# Editing a nanobody against a YdeI/OmpD-associated family protein

The target is a YdeI/OmpD-associated family protein from Thermocaproicibacter melissae, possibly a single domain of it. All structures and binding effects here are computed, not measured.

Target sequence: MMDDKKKSGAELPIGLMMSLAMNPDAMKNFSQLDDEKQSSVIRYIESANTGDEARTRIGDAVDELSKGNIQFFG

Starting nanobody (VHH): QVQLVESGGRLVQTGGSLRLSCAASGDTRYIDRVGWFRQAPGKEREFVAAIKLSDDSTYYADSVAGRFTISRDNAKNTVALQMNSLKPEDTAIYYCAAGLFSPDSPPKDYWGQGTQVTVSS

Backbone model:
């Protein structure tokens, strides 16, 4: 049986998943990113050492995604 | 540490209604939003609805908008999903989920074990 959890959905941090669901432009732009760029967004958020830092990074990521700015994630 | 427990899933007929509950226990101070997700057999888990605990604002997937209502009861530390006008396509395991954003440690994700909803024709 194939493993069908290779992309978005259950593998994203919950905070990111919900924040994207709440921002259709950010969700659209996130889904259009290739796998490596999606992983960069996830890694940016997962490198946070505190919940406050993670919240800030999720907000920044979603805000930049809603504007179409993918160079922010590098 | 947080535990999320869903309840209320059962068999209902098309057009029927069902109310799911998600009970949160443990150290819930730093949960800022609670969401419902669902997974049908052979499909990926998908977002259903979420509520921000700070202001009770709500968000819904297009497939359930106008039929489902998410709400909370602070007195019982629970979040509910009222599901009306149910369709066979709503058949899935429904999961409650939350992210914990504590000021002292990296964030943690919590999922319940799921509750089965089956909508028969």

Numbering runs sequentially along each chain and follows no antibody scheme. Residues belong to the binder unless marked as the target's.

The starting design covers two patches. One is a methionine-rich helix, where framework residues Phe37, Phe47 and Trp111 together cover the target's Ile14, Met17, Met18 and Ala21. Arg33 of CDR1, with Lys52 and Tyr59 of CDR2, gathers around target Met22. From CDR3, Ala97 touches target Ile14 and Asp109 hydrogen-bonds to its backbone.

At the other patch, Phe101 of CDR3 lies against the target's Gly51, Ala54, Arg55 and Ile58. The backbones of Ser102 and Ser105 hydrogen-bond to that of target Gly51, and Asp32 of CDR1 forms a salt bridge with target Arg55.

Each mutant is built on and compared with the working design, the best so far.

## 1. R33H, A98S

Together, R33H in CDR1 and A98S in CDR3 are predicted to be neutral. Histidine rests against the target's Met18 and Met22 as arginine does, suggesting that this contact does not need arginine's charge. Ala98 grazes the target's Ile14 and Met18, and serine only the former. The starting design remains the working design.

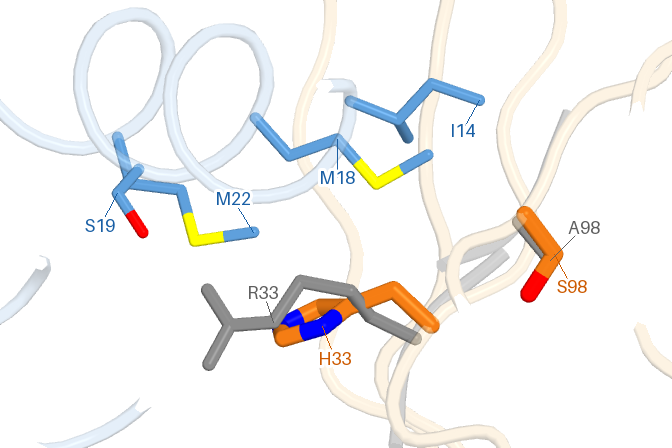
R33H and A98S beside target Ile14, Met18, Ser19 and Met22, with old side chains in gray, new ones in orange and target residues in blue. Dashes in these pictures mark polar contacts in a single prediction; the text goes by what most predictions agree on, which may be fewer bonds.

## 2. S105T, P107M

The CDR3 edits S105T and P107M leave predicted binding about the same. Thr105 keeps the backbone hydrogen bond to target Gly51. Pro107 meets only target Ala54, whereas the longer methionine also reaches the target's Pro13, Ile45 and Glu46. Elsewhere, Arg33 loses target Met22. The wider reach brings no net gain, and neither edit is kept.

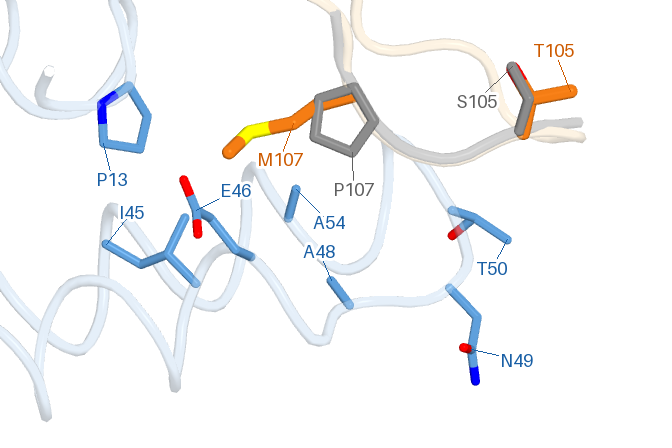
P107M and S105T with nearby target residues, including Pro13, Ile45, Glu46 and Ala54.

## 3. R33H, D56G, S102P

The mutant with R33H, D56G in CDR2 and S102P in CDR3 ranks lower and is dropped. Here His33 retains target Met18 but not Met22, while Ala50 gains contact with target Met18. Position 56 has no lasting contact in either form, and Pro102 preserves serine's backbone bond to target Gly51. These small shifts do not clearly explain the decline.

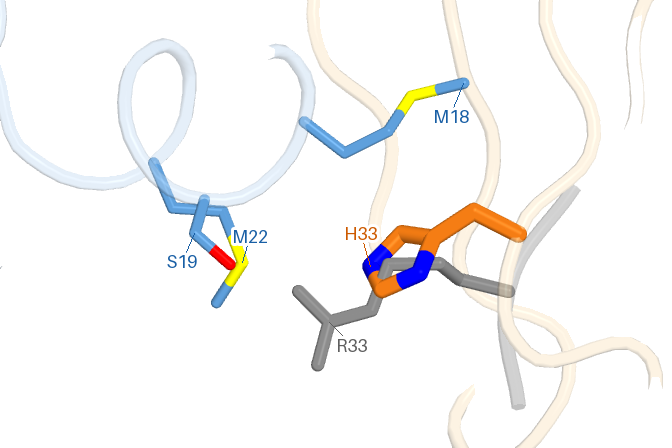
R33H beside target Met18, Ser19 and Met22.

## 4. G35P, Y59K, S102N

Predicted binding is much weaker with G35P in CDR1, Y59K and S102N. Proline presses against target Met18, which Gly35 only brushes. Lys59 still meets target Met22, and Asn102 keeps the bond to target Gly51. However, Phe37 loses target Met18 and Asp109 loses target Pro13. Proline may distort the strand beneath the target helix, though its effect is not isolated. The working design stands.

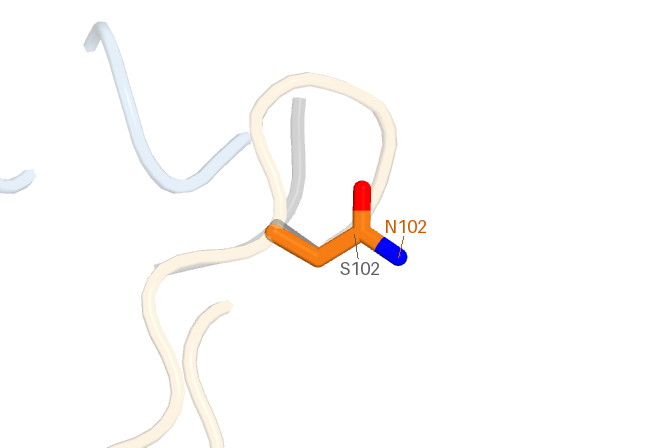
S102N, with no target residue close enough to be drawn.

## 5. G99S, P103D, D109T

G99S, P103D and D109T, all in CDR3, are predicted to be strongly deleterious and are discarded. In the working design, Gly99 skims target Ile14, Pro103 skims the target's Thr50 and Asp52, and Asp109 sits against the target's Pro13 and Ile14. The mutant cannot be placed reliably, so its contacts are unknown. Losing the backbone bond to target Ile14, or bringing an acid near target Asp52, could contribute.

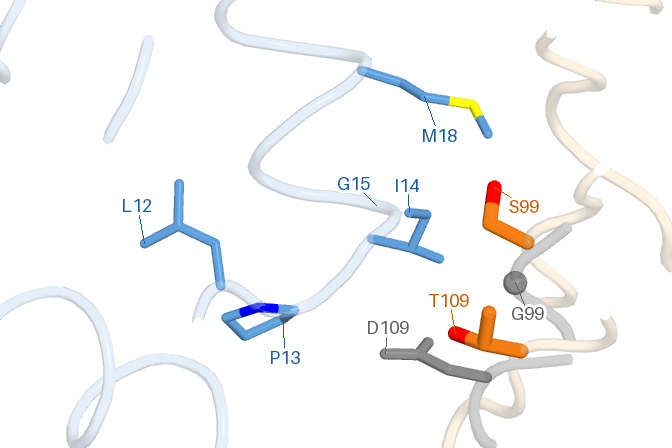
D109T and G99S with target Leu12, Pro13, Ile14, Gly15 and Met18.

## 6. D32N, P103I, S105D

Combining D32N, P103I and S105D gives a far poorer predicted binder, which is set aside. Its position on the target is too uncertain to read contacts from. Neutral asparagine cannot reproduce the salt bridge from Asp32 to target Arg55, one plausible cost. The other edits alter the loop beside the target's Gly51 and Asp52 and may also matter.

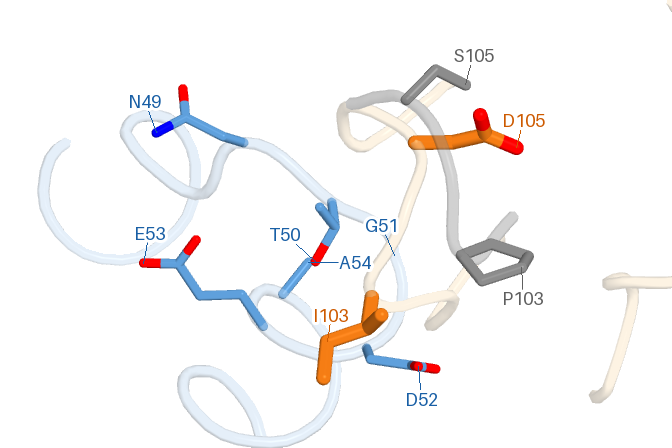
P103I and S105D, laid onto the working design's pose, beside target residues Asn49 through Ala54.

## 7. R33H, A98S, P107Y

R33H and A98S, now joined by P107Y, are predicted to boost binding. Tyrosine keeps proline's contact with target Ala54, adds target Pro13, and hydrogen-bonds to the backbone of the target's Ile14 and Gly15, linking the two patches. Positions 33 and 98 keep their contacts, although Pro106 loses target Asn49 and Trp111 loses target Met17.

Because the other two edits are neutral in mutant 1, the gain points to P107Y. Backbone NH groups at the start of a helix lack partners within it, and the tyrosine hydroxyl probably supplies one. All three edits enter the working design.

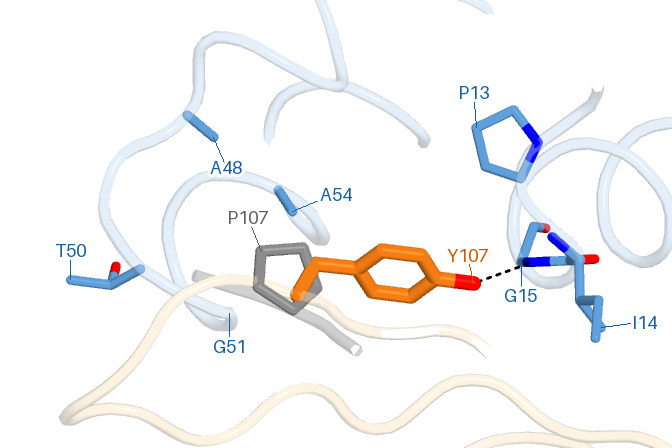
P107Y among target residues including Pro13, Ile14, Gly15 and Ala54.

## 8. T58W, S102D, P103H

With T58W in CDR2, S102D and P103H, predicted binding is weaker. Tryptophan gives up the faint contact of Thr58 with target Met22. Asp102 retains the backbone bond to target Gly51, and His103 leans on target Asp52, which proline only grazes. Repulsion between Asp102 and that target acid is possible, but the contacts do not settle the cause. None of the edits is retained.

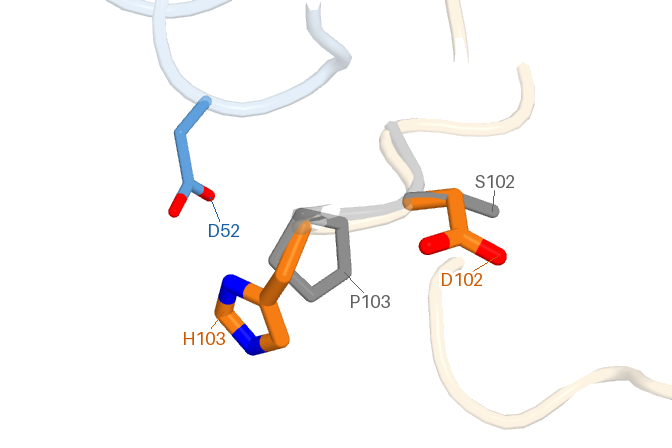
S102D and P103H beside target Asp52.

## 9. Y59T, G99D

Y59T and G99D yield a better predicted binder. Threonine keeps tyrosine's contacts with the target's Ala21 and Met22 and adds a hydrogen bond to that alanine's backbone. Where Gly99 hardly reaches target Ile14, aspartate fits against the target's Gly15 and Met18, while Phe37 loses that methionine. The new bond, the filled space or both may account for the gain. This mutant becomes the working design.

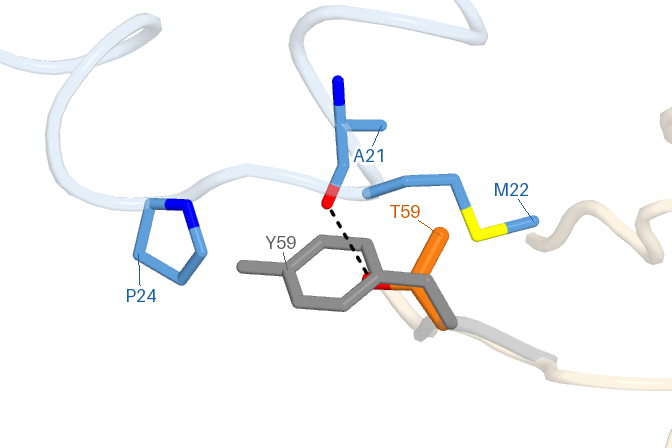
Y59T beside target Ala21, Met22 and Pro24.

## 10. V34K, I51R, P106V

V34K in CDR1, I51R in CDR2 and P106V in CDR3 are predicted to diminish binding and are not adopted. Positions 34 and 51 remain in marginal contact with the target's Met18 and Met22, respectively, and valine meets target Asn49 more fully than proline does. These contacts do not explain the loss. Positions 34 and 51 usually face a nanobody's core, where charges could disturb the fold.

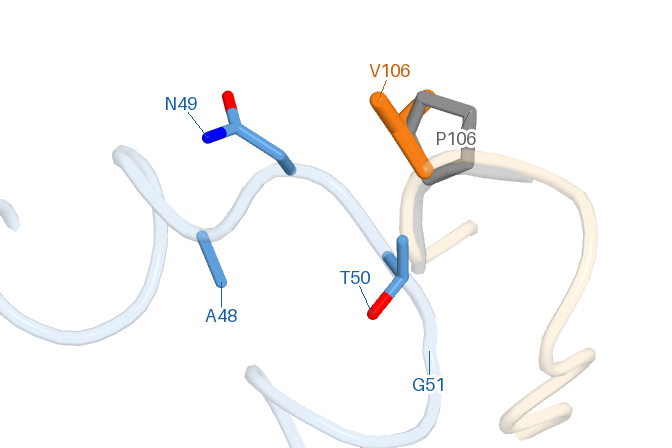
P106V beside target Ala48, Asn49, Thr50 and Gly51.

## 11. F101G, P103I, S105R

The mutant carrying F101G, P103I and S105R ranks far lower. Phe101 spans the target's Gly51, Ala54, Arg55 and Ile58, whereas glycine merely brushes the target's Gly51 and Asp52. Ile103 settles against target Asp52, Arg105 keeps the backbone bond to target Gly51, and Lys52 picks up target Met22. Removal of the aromatic ring is the likeliest cause, though it is not tested alone. The working design is unchanged.

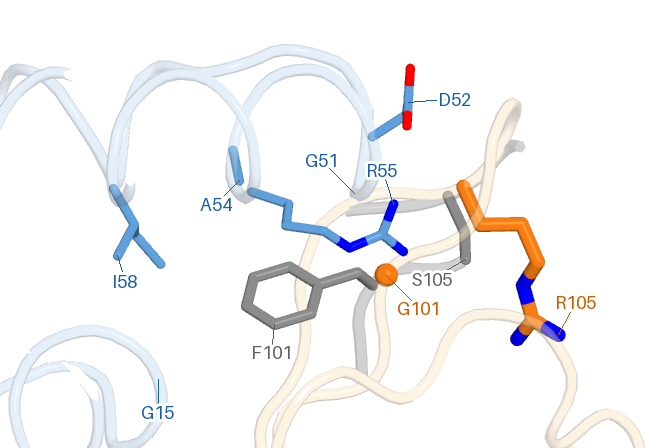
F101G and S105R with target residues including Gly51, Ala54, Arg55 and Ile58.

## 12. D32P, Y107F

D32P with Y107F makes predicted binding much weaker, so neither is kept. Proline abolishes the salt bridge to target Arg55. Phe107 lies against the target's Glu46 and Ala54 but, lacking the hydroxyl, loses the backbone bonds to the target's Ile14 and Gly15. Phe47 also loses target Met17, and Asp99 loses target Met18. Two polar anchors disappear together, so their costs cannot be separated.

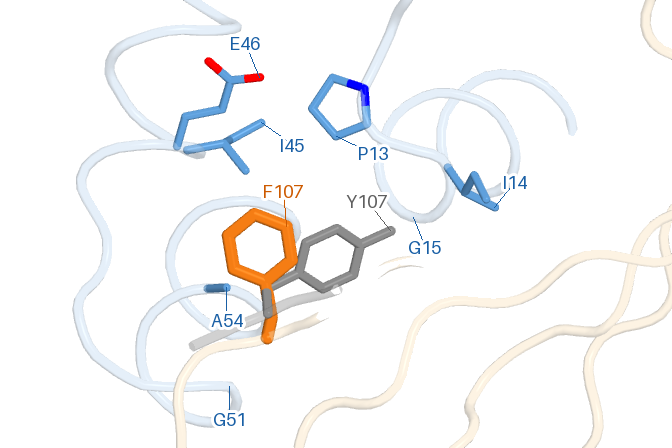
Y107F with target residues including Ile14, Gly15, Glu46 and Ala54.

## 13. D99S, F101D

The pair D99S and F101D is predicted to diminish binding sharply and is rejected. Ser99 loses target Met18 and scarcely reaches target Gly15. Asp101 trades the ring's broad contact for a salt bridge with target Arg55 and a backbone bond to target Asp52. Ser102 also bonds to that backbone, and Lys52 gains target Met22. Yet Asp32 loses its own bridge, so the mutant appears to relocate a charge pair while sacrificing hydrophobic contact.

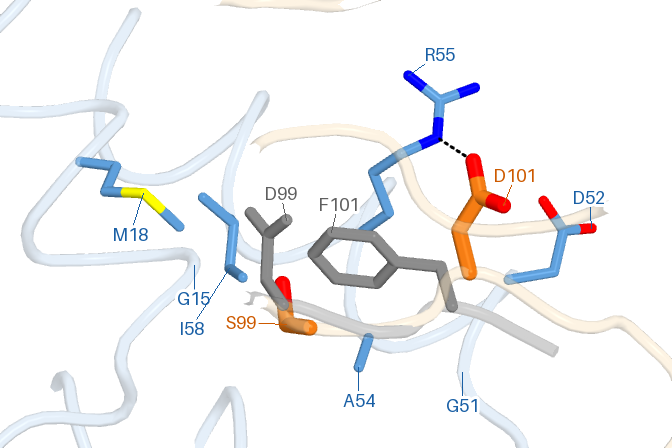
F101D and D99S with target residues including Gly15, Met18, Asp52 and Arg55.

## 14. G35E, T58D, S105V

G35E, T58D and S105V produce a far poorer predicted binder, and the working design stays. No dependable arrangement of the complex emerges. Before editing, Gly35 and Thr58 lightly touch the target's Met18 and Met22, respectively, and Ser105 bonds to target Gly51. Acids may suit that nonpolar face poorly, and position 35 may have little room, consistent with mutant 4.

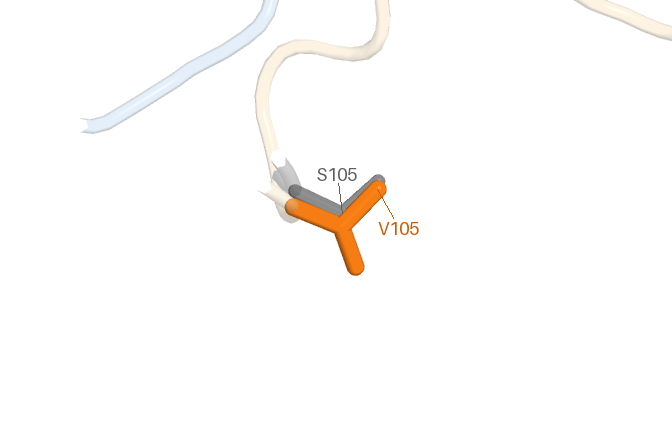
S105V, with no target residue near enough to show.

## 15. A50S, S105L

A50S in CDR2 and S105L are predicted to be deleterious and are left behind. Ser50 contacts target Met18 as alanine does, and Leu105 preserves the backbone bond to target Gly51. Elsewhere, Asp99 loses target Met18. A hydroxyl beside methionine may be unfavorable, but the contacts single out neither edit.

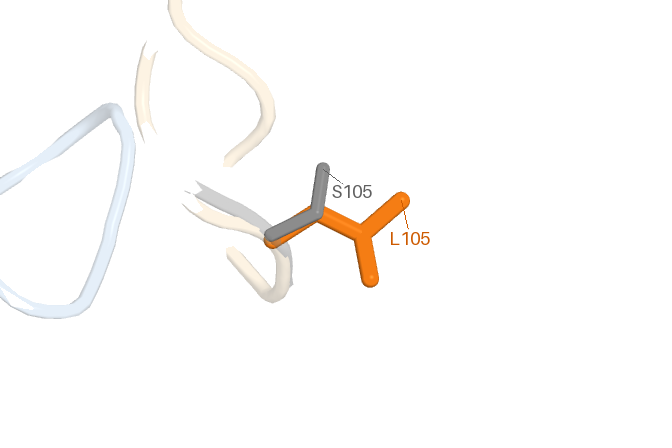
S105L, with no target residue within drawing range.

## 16. L100D, S102P, D109E

Predicted binding is stronger with the CDR3 edits L100D, S102P and D109E, and all are carried forward. Neither leucine nor aspartate at 100 engages the target consistently. Pro102 makes backbone bonds to the target's Gly51 and Asp52, where serine bonds only to the first. Glu109 keeps the contact and hydrogen bond with target Ile14 but loses target Pro13. Proline may stiffen the loop in a useful shape, but S102P also appears in the lower-ranking mutant 3, so any benefit may depend on the accompanying edits.

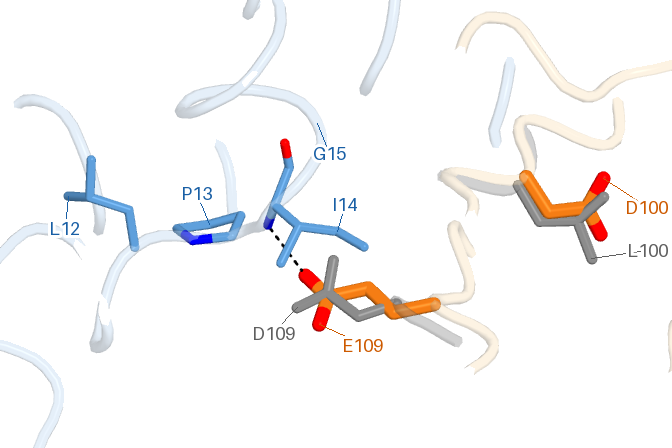
D109E and L100D with target Leu12, Pro13, Ile14 and Gly15.

## The final design and what the target wants

Mutant 16 is the best overall, carrying R33H, Y59T, A98S, G99D, L100D, S102P, P107Y and D109E. It ranks far higher than the starting design, and its interface is predicted with confidence.

Final sequence: QVQLVESGGRLVQTGGSLRLSCAASGDTRYIDHVGWFRQAPGKEREFVAAIKLSDDSTTYADSVAGRFTISRDNAKNTVALQMNSLKPEDTAIYYCASDDFPPDSPYKEYWGQGTQVTVSS

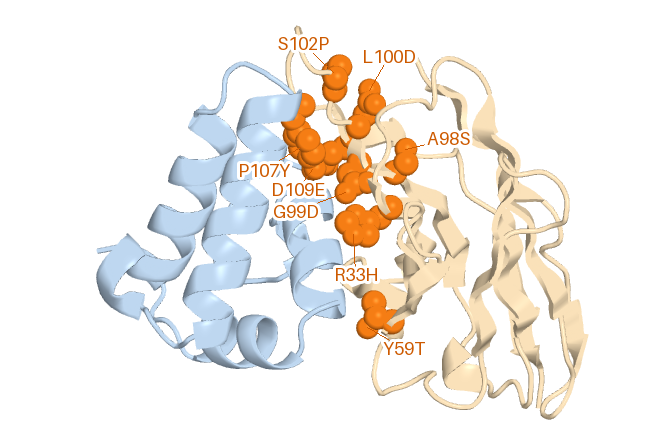
The final complex, with the target in pale blue, the binder in pale orange and side chains that differ from the start as orange spheres.

The predictions favor a largely nonpolar cover for the target helix from Ile14 to Met22, supplied by Phe37, Phe47, Ala50 and Trp111, with His33 and Asp99 fitted alongside. They also favor side chains that hydrogen-bond to the backbone at the ends of this helix: threonine at 59, an acid at 109 and tyrosine at 107, the best-supported single edit.

At the second patch, they favor an aromatic ring at 101 and an acid at 32 facing target Arg55. Positions 102 and 105 hold target Gly51 through their backbones, with proline and serine in the best design, although keeping those bonds does not ensure a good rank.

The changes to avoid, all inferred from combined edits, are removing the Phe101 ring, the Asp32 charge or the Tyr107 hydroxyl, enlarging Gly35, and placing charges at 34 and 51. In these predictions, extra contacts elsewhere do not make up for the loss of an anchor such as Phe101.